Client: The target is a DUF5666 domain-containing protein from Bacteria, and the binder is a nanobody.
Target: MRRALAIASALILPSAAFAHHSAIRFDLTIRDNRVSGIVKEWEPANPHTKIVLEITDEKGTRDVEFEGHSRNNYYRGGWRDGMVKVGDKITLIAAPTRDGSDGGYALGVITADGTRF
Starting nanobody: QVKLEESGGGSVQTGGSLRLTCAASGRTDGIFFMGWFRQAPGKEREFVSGIFVESGDTGYADSVKGRFTISRDNAKNTVDLQMNSLKPEDTAIYYCAALALIFGDKYTTVEEYWGQGTQVTVSS

Modelled complex:
């Protein structure tokens, strides 16, 4: 007797194709929101830096992507190569998303030793 | 230290068009974002459209998407909002806003600057 396996086909739609450029996602009027996590990615670039933090809270542990200032603007603000490394605990001053989803715009970065840029 | 001046407001009938201009002057080198907000009588100020200076990435509120277009002239430090297919619901005071990085001795801060606003009135 063959057991009938019910295959639930979950349609995984590519979210980037549906959310692309519909609105600026961040509420830049909120500039006192702080988010801390373990650095998984730090990719300084022009025109925007990519930041991924591992965040642990009551919902569990997850990776959250943030957009940040350009490499040039972080450098003007005092950032230098080696200040942020994978595995570091940092705090972002992050404008949240307008819809309350994970993510944000990193207006500032505070390193574990308290350096801020 | 950044001054924002709006122009181009006025009155039009439903279906009409207006173009708003915001000119930034003063210490503009730290501006990384410029945008438009609006406030109708008895309502809270709401986001309309914005542009990131370096990337040129734009964003729009759902209520204006497809009808409004934001653009920036880097040489003139101006941001324009082309408003087409205007509706009575678009009636508001429109404010230009800019966010600027201030590179201080200890750390960088973000300051916001606002224009005085320009009235847009759309009649039936």
């Amino acid at each position: 007797m063959r057991r009938a396996l019910a295959i639930a086909s979950a349609l995984i739609l590519p979210s980037a194709a549906f959310a692309h450029h519909s609105a600026i996602r961040f509420d830049l009027t909120i500039r006192d929101n702080r988010v801390s996590g373990i650095v998984k990615e730090w990719e300084p670039a022009n025109p925007h830096t990519k930041i991924v933090l591992e965040i642990t809270d009551e919902k569990g542990t997850r990776d959250v992507e943030f957009e940040g200032h350009s490499r040039n603007n972080y450098y003007r603000g005092g950032w230098r190569d080696g200040m942020v490394k994978v595995g570091d605990k940092i705090t972002l001053i992050a404008a949240p998303t307008r819809d309350g989803s994970d993510g944000g715009y990193a207006l500032g970065v505070i390193t574990a030793d308290g350096t801020r840029f | 230290q950044v001054k924002l001046e709006e122009s181009g407001g006025g009155s039009v009938q439903t279906g009409g068009s207006l173009r708003l201009t915001c000119a930034a002057s003063g210490r503009t080198d730290g501006i990384f974002f410029m945008g438009w907000f609006r406030q109708a009588p008895g309502k809270e100020r709401e986001f309309v459209s914005g542009i990131f200076v370096e990337s040129g990435d734009t964003g729009y509120a759902d209520s204006v998407k497809g009808r409004f277009t934001i653009s920036r002239d880097n040489a003139k430090n101006t941001v324009d909002l082309q408003m087409n297919s205007l509706k009575p619901e678009d009636t508001a005071i429109y404010y230009c806003a800019a966010l600027a990085l201030i590179f201080g001795d200890k750390y960088t801060t973000v300051e916001e600057y606002w224009g005085q606003g320009t009235q847009v009135t759309v009649s039936s």

Consultant: Every structure and every change in binding discussed here is a computer prediction, not a laboratory measurement.

Client: Numbering each chain sequentially, take the mutant F32I + S55T + G59R + F103M. How does it compare with the starting design, our first baseline?

Consultant: Its computed binding goes down sharply, so the baseline stays. In the baseline, F32 in CDR1 rests on the target's H69, Y105 and L107, S55 in CDR2 on P47, and F103 in CDR3 on R76 and G77, while G59 only grazes A23 and I24. The mutant has no reliably predicted placement, so its new contacts can't be read. Two aromatic rings are lost at once, which may matter, but the four changes can't be separated.

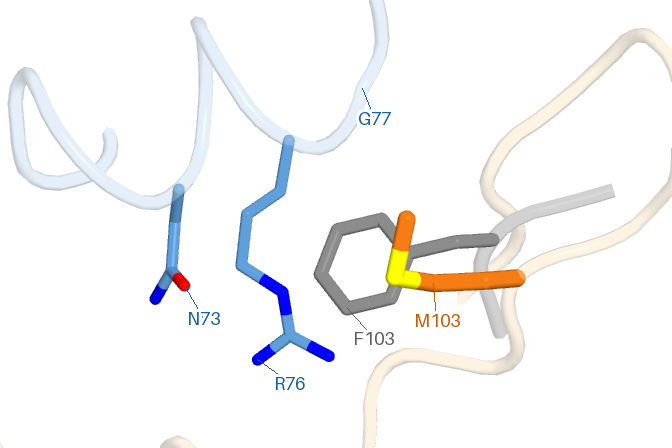
The F103M change, laid onto the earlier design's pose, with the old side chain in gray, the new one in orange and the target's N73, R76 and G77 in blue. Here and below, any dashes link polar atoms that lie close in one sampled model; the text goes by what most predictions agree on, which may be fewer bonds.

Client: From the same baseline, what about F33L + G50D + D57L + T108V?

Consultant: This one also scores far below the baseline and is dropped. F33, in CDR1, sits against the target's L28; L33 sits against I24 instead. D50 gains a hydrogen bond to S22, and L57 no longer places a negative charge near E67. Yet the whole pose moves, and F32, F37 and F47 lose contacts with H69, T29 and R98. Those losses plausibly outweigh the gains, though no single change can be blamed.

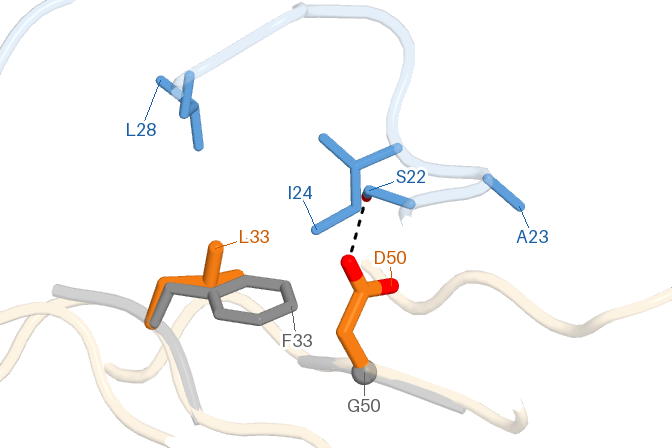
The F33L and G50D changes, with the old binder laid onto the new pose and the target's S22, A23, I24 and L28 shown.

Client: Next, F32Y + F52Y + S55L + G59Y, which keeps both rings but adds hydroxyls. Better or worse?

Consultant: Much worse in the prediction, and the baseline is unchanged. F52, in CDR2, is a central contact, touching the target's I24, L28, H48 and Y105. The mutant's position on the target isn't predicted with confidence, so the contacts don't explain the drop. Either tyrosine, or the bulk added at 55 and 59, could be responsible.

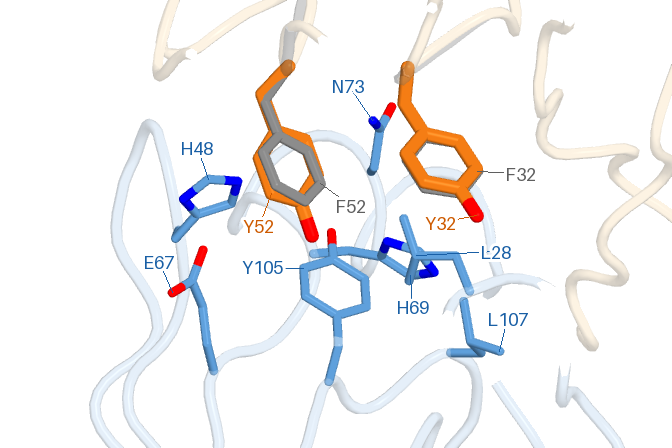
The F52Y and F32Y changes, laid onto the earlier design's pose, with the target's L28, H48, E67, H69, N73, Y105 and L107 shown.

Client: Now a single change, G50→N, in CDR2. What happens?

Consultant: It is predicted to be harmful, so G50 stays. Glycine there only brushes the target's I24. N50 reaches A23, and nearby S55 gains a hydrogen bond to H48, so on contacts alone the mutant looks richer. The likeliest reading is that a polar side chain is a poor match for the nonpolar A23, but the contacts don't settle it.

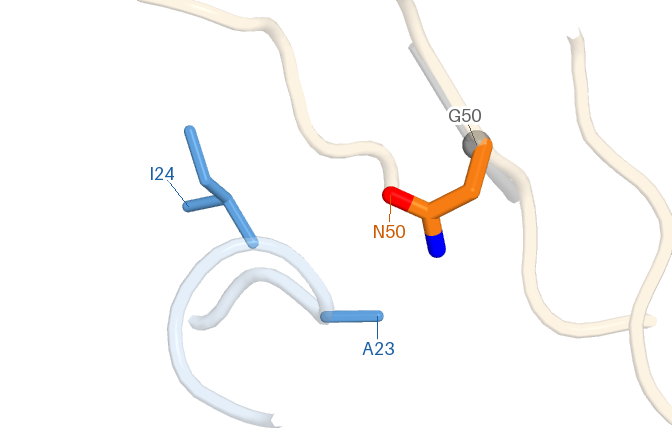
The G50N change, with the target's A23 and I24 shown.

Client: And F52→W, a larger aromatic in the middle of CDR2?

Consultant: Computed binding goes down, and F52 is kept. W52 still touches the target's L28, H48 and Y105, but trades I24 for A23, and the pose shifts. F33 picks up A23 along the way. Since this change stands alone, the loss belongs to it; the larger ring probably fits less well in the space phenylalanine fills.

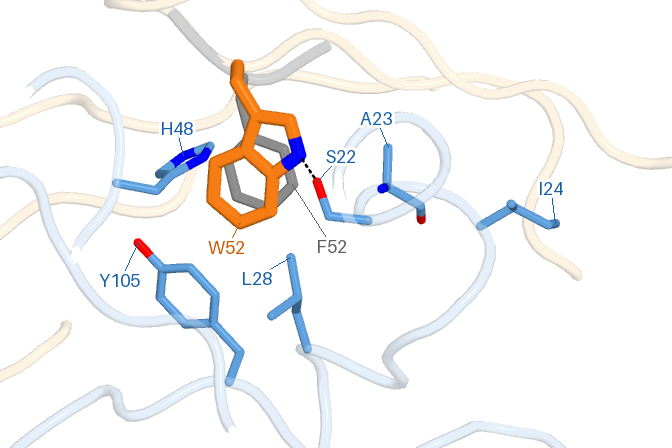
The F52W change, with the target's S22, A23, I24, L28, H48 and Y105 shown.

Client: What if F33 becomes polar, as F33→Q?

Consultant: That is a far poorer predicted binder, and it isn't carried forward. The glutamine side chain does find partners, with hydrogen bonds to the target's S22 and to the backbone of A23 and I24. But the pose shifts, and F32, F37 and F47 let go of H69, T29 and R98. New hydrogen bonds apparently don't repay the loss of a nonpolar ring and the contacts around it.

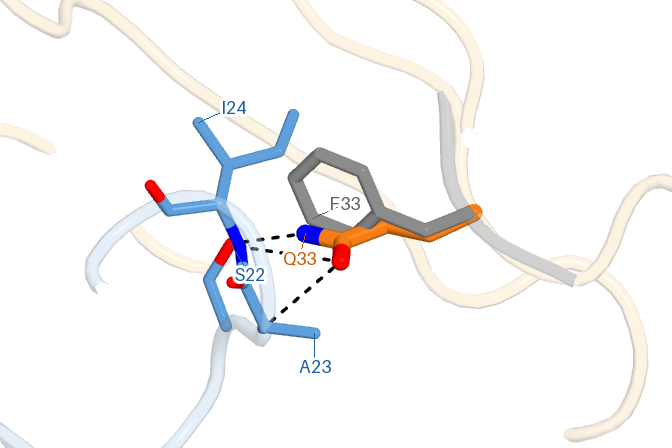
The F33Q change, with the old binder laid onto the new pose and the target's S22, A23 and I24 shown.

Client: Staying with the starting design, try S55L + G59W + F103G + V110T.

Consultant: It falls far behind in the prediction, and nothing is kept. V110, in CDR3, normally rests on the target's R31 and L107, and F103 on R76 and G77. Glycine at 103 has no side chain to cover that surface, which could contribute. With no trustworthy pose for the mutant, the four changes remain tangled together.

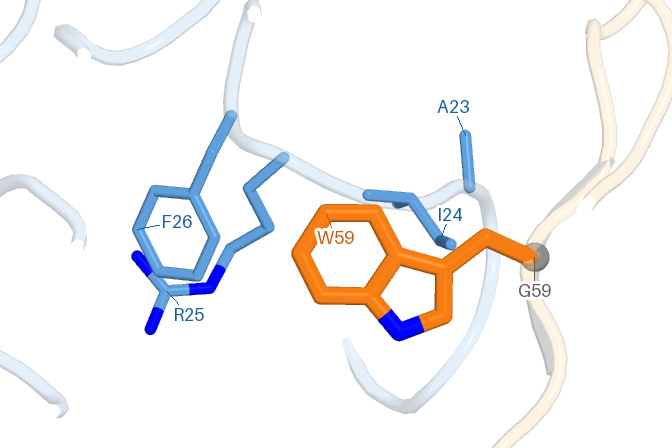
The G59W change, laid onto the earlier design's pose, with the target's A23, I24, R25 and F26 shown.

Client: Then four changes within CDR3: L101Q + Y107F + T108V + V110I?

Consultant: This mutant scores below the baseline, which stays put. Q101 keeps L101's contacts with the target's H69 and N73 and adds a hydrogen bond to N73. F107 still sits on R116, and V108 now rests on G77. Against that, I110 loses L107, and E54 loses its own hydrogen bond to N73. The gains and losses look nearly balanced, so the contacts don't clearly explain the result.

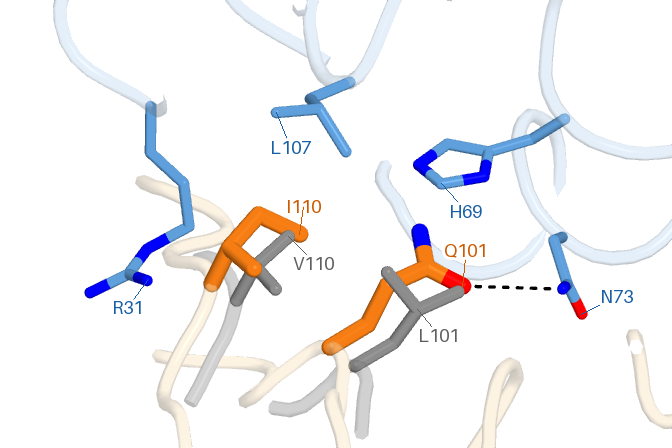
The L101Q and V110I changes, with the target's R31, H69, N73 and L107 shown.

Client: Could positive charge in CDR2 help, as S55R + T58R?

Consultant: Not here: the pair comes out behind in the prediction and is set aside. R55 does form a salt bridge with the target's E67 and keeps P47. However, the pose shifts, and E112 no longer rests on R31. R58 only skims A19 and S22, so it adds charge with little visible return. Which arginine costs more is unknown.

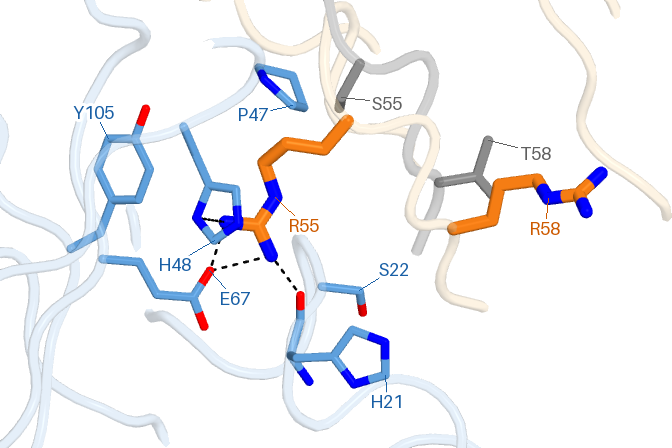
The S55R and T58R changes, with the target's H21, S22, P47, H48, E67 and Y105 shown.

Client: What does I51→N do, again in CDR2?

Consultant: Almost nothing; it is predicted to be harmless, and the baseline keeps I51. The isoleucine barely meets the target's I24, and N51 has no steady contact at all. E54 loses its hydrogen bond to N73, but the prediction hardly registers it. Position 51 is probably too far from the action to matter much.

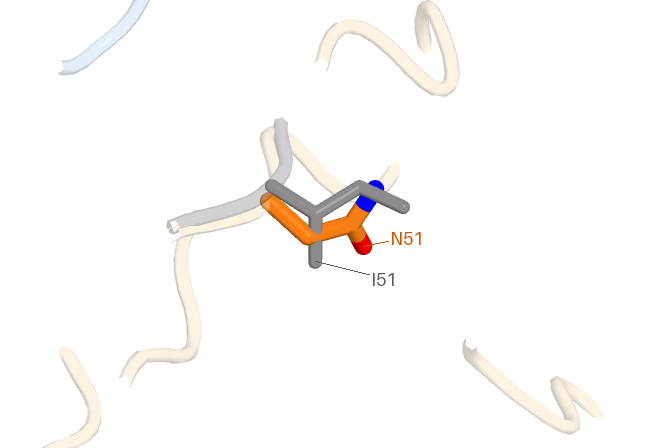
The I51N change, with no target residue close enough to be drawn.

Client: Back to aromatics: F52Y + D57Y + G59Y + L99V?

Consultant: A poorer predicted binder, so none of the four is adopted. Y52 keeps the target's L28, H48 and Y105 but loses I24. Y57 and Y59 reach A4 and R25, while the smaller V99, in CDR3, only grazes L28, where L99 sat firmly. The pose shifts too. Less nonpolar cover over I24 and L28 may be part of the cost.

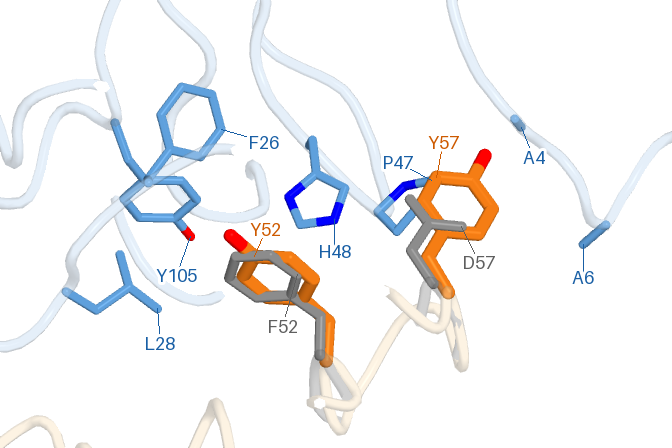
The F52Y and D57Y changes, with the target's A4, A6, F26, L28, P47, H48 and Y105 shown.

Client: And the smaller mutant G50S + F52Y?

Consultant: Computed binding drops steeply, and both original residues remain. S50 touches the target's I24 as lightly as glycine did. Y52 holds H48 and Y105 and gains A23, but gives up I24 and L28 as the pose shifts. Adding a polar hydroxyl near nonpolar residues is a plausible cause, though the two changes weren't separated.

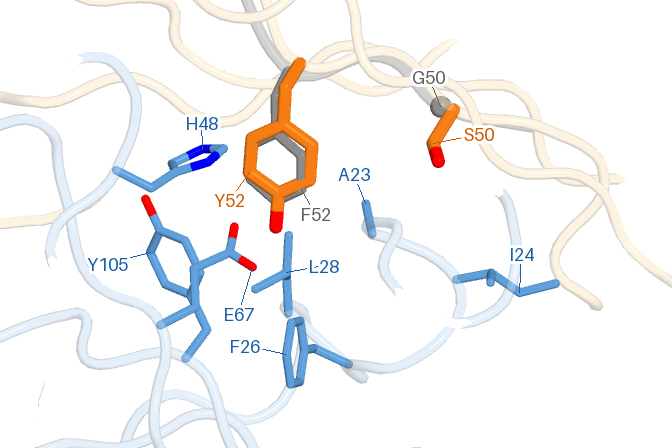
The F52Y and G50S changes, with the target's A23, I24, F26, L28, H48, E67 and Y105 shown.

Client: Consider D57R + Y107P, reversing a charge in CDR2 and replacing a tyrosine in CDR3.

Consultant: This mutant scores above the starting design and becomes the new baseline, with both changes carried forward. D57 sat near the target's E67, negative beside negative; R57 forms a salt bridge with it and also touches A23. P107 still rests on R116. Elsewhere, T108 bonds to the backbone of G77 and V110's backbone to R31, while E54 loses N73. Swapping repulsion for attraction at E67 is the likeliest benefit, but the proline's share is unknown.

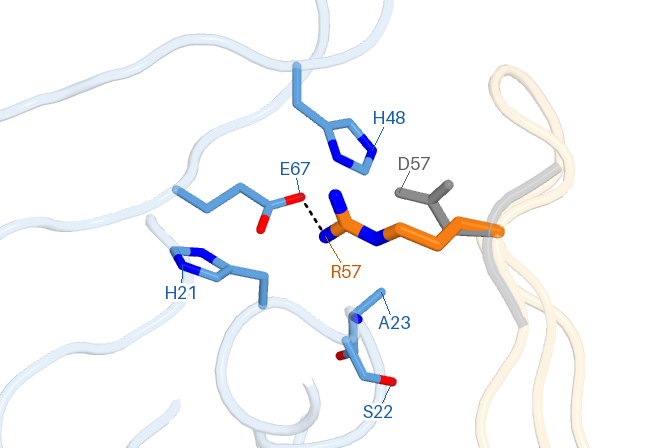
The D57R change, with the target's H21, S22, A23, H48 and E67 shown.

Client: On that new baseline, what about T108→G?

Consultant: It makes no real difference in the prediction, so T108 stays for now. The threonine side chain's hydrogen bond to the backbone of the target's G77 disappears, but G108's own backbone bonds to R116 instead. One hydrogen bond for another would fit a neutral result.

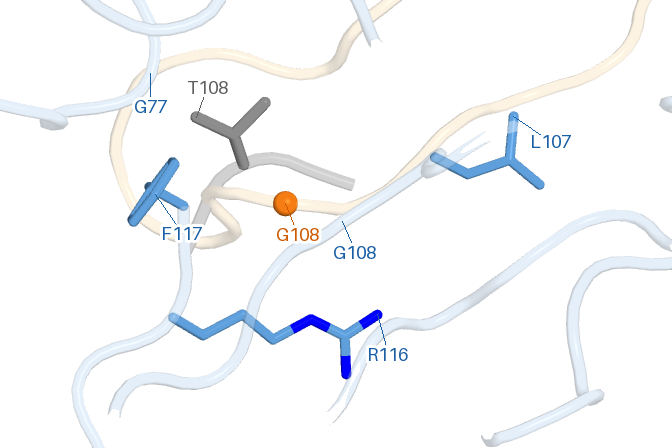
The T108G change, with the target's G77, L107, G108, R116 and F117 shown.

Client: And L99→Y, putting an aromatic in CDR3?

Consultant: It comes out ahead, and Y99 joins D57R and Y107P in the baseline. L99 touches only the target's L28; Y99 keeps that contact and adds R31. E54 regains its hydrogen bond to N73, though some contacts of F52, E54 and T108 are lost. The wider reach of the aromatic side chain is a reasonable explanation.

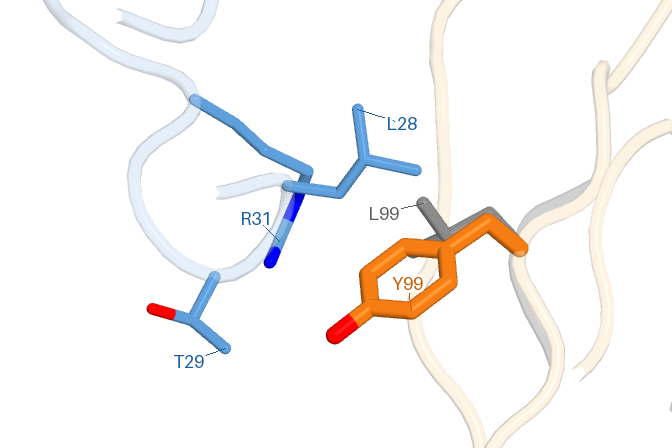
The L99Y change, with the target's L28, T29 and R31 shown.

Client: Does F33→R fare any differently on this baseline?

Consultant: It is predicted to be harmful, and F33 stays. R33 still touches the target's I24 and L28, and its side chain bonds to the backbone of F26. But it also brings a positive charge close to R98, and like charges repel, which probably weighs against it.

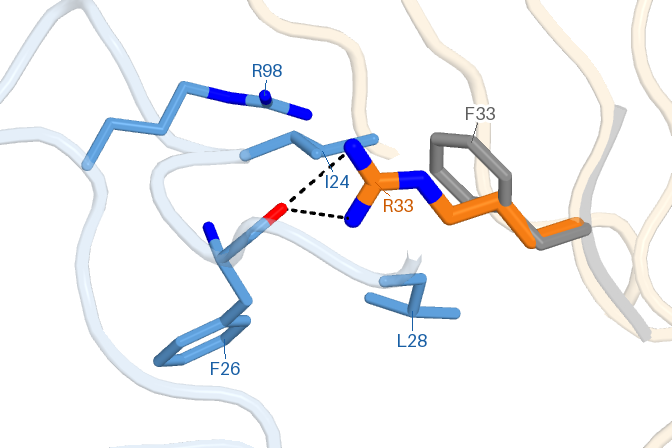
The F33R change, with the target's I24, F26, L28 and R98 shown.

Client: Last, Y99F + L101I + T108G + E112I, all in CDR3?

Consultant: Computed binding goes up again, and all four changes are kept. F99 holds the target's L28 and trades R31 for T29. I101 keeps H69 and N73, and G108's backbone bonds to R116. I112 gives up E112's salt bridge with R31 but rests on T29 and R31, while neighboring E111 takes over a salt bridge to R31. That handover may explain why losing the charge at 112 is tolerated; the individual shares are unknown.

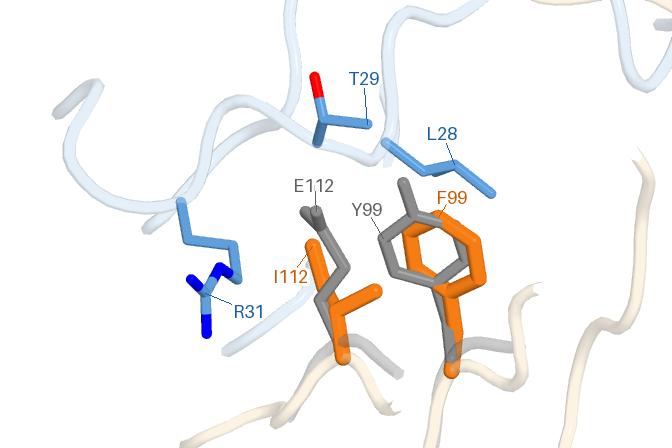
The E112I and Y99F changes, with the target's L28, T29 and R31 shown.

Client: So which design is the overall best?

Consultant: That last mutant, which carries D57R, L99F, L101I, Y107P, T108G and E112I relative to the start. It is a far better predicted binder than the starting design, with a confidently predicted interface.
Final nanobody: QVKLEESGGGSVQTGGSLRLTCAASGRTDGIFFMGWFRQAPGKEREFVSGIFVESGRTGYADSVKGRFTISRDNAKNTVDLQMNSLKPEDTAIYYCAAFAIIFGDKPGTVEIYWGQGTQVTVSS

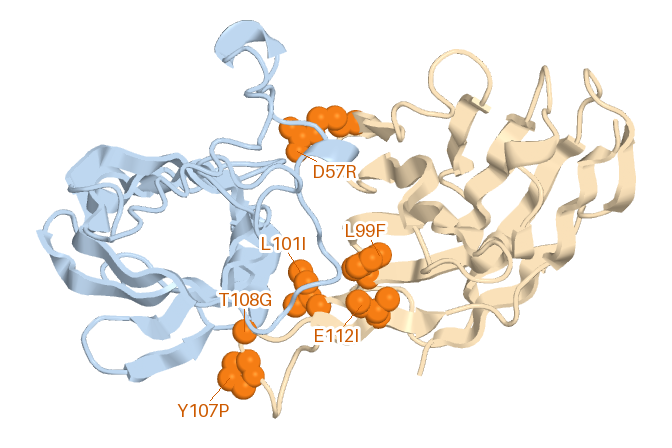
The whole final complex, with the target in pale blue, the binder in pale orange and the side chains that differ from the start as orange spheres.

Client: What does this target want from a binder?

Consultant: The predictions favor a nonpolar, largely aromatic core. F33 and F52 cover the target's A23, L28, H48 and Y105, and no replacement tried at either helps: glutamine and arginine at 33 and tryptophan at 52 do harm on their own, while leucine at 33 and tyrosine at 52 appear only in losing combinations. F32 and F103 also look worth keeping, on the weaker evidence of combinations alone. At 99, an aromatic is favored over leucine.

Around that core, charge should complement the target: arginine at 57 facing E67, D29 facing R76, and an acid at 111 facing R31. D29 was never varied, and arginine's benefit at 57 is not separated from proline's at 107. Position 112 can be nonpolar when E111 holds R31.

Avoid positive charge near R98, and keep glycine at 50, where asparagine alone is harmful. Bulk at 59 appears only in losing mutants, so it is suspect rather than proven harmful. Above all, don't simply count contacts: several mutants gain hydrogen bonds and still score lower.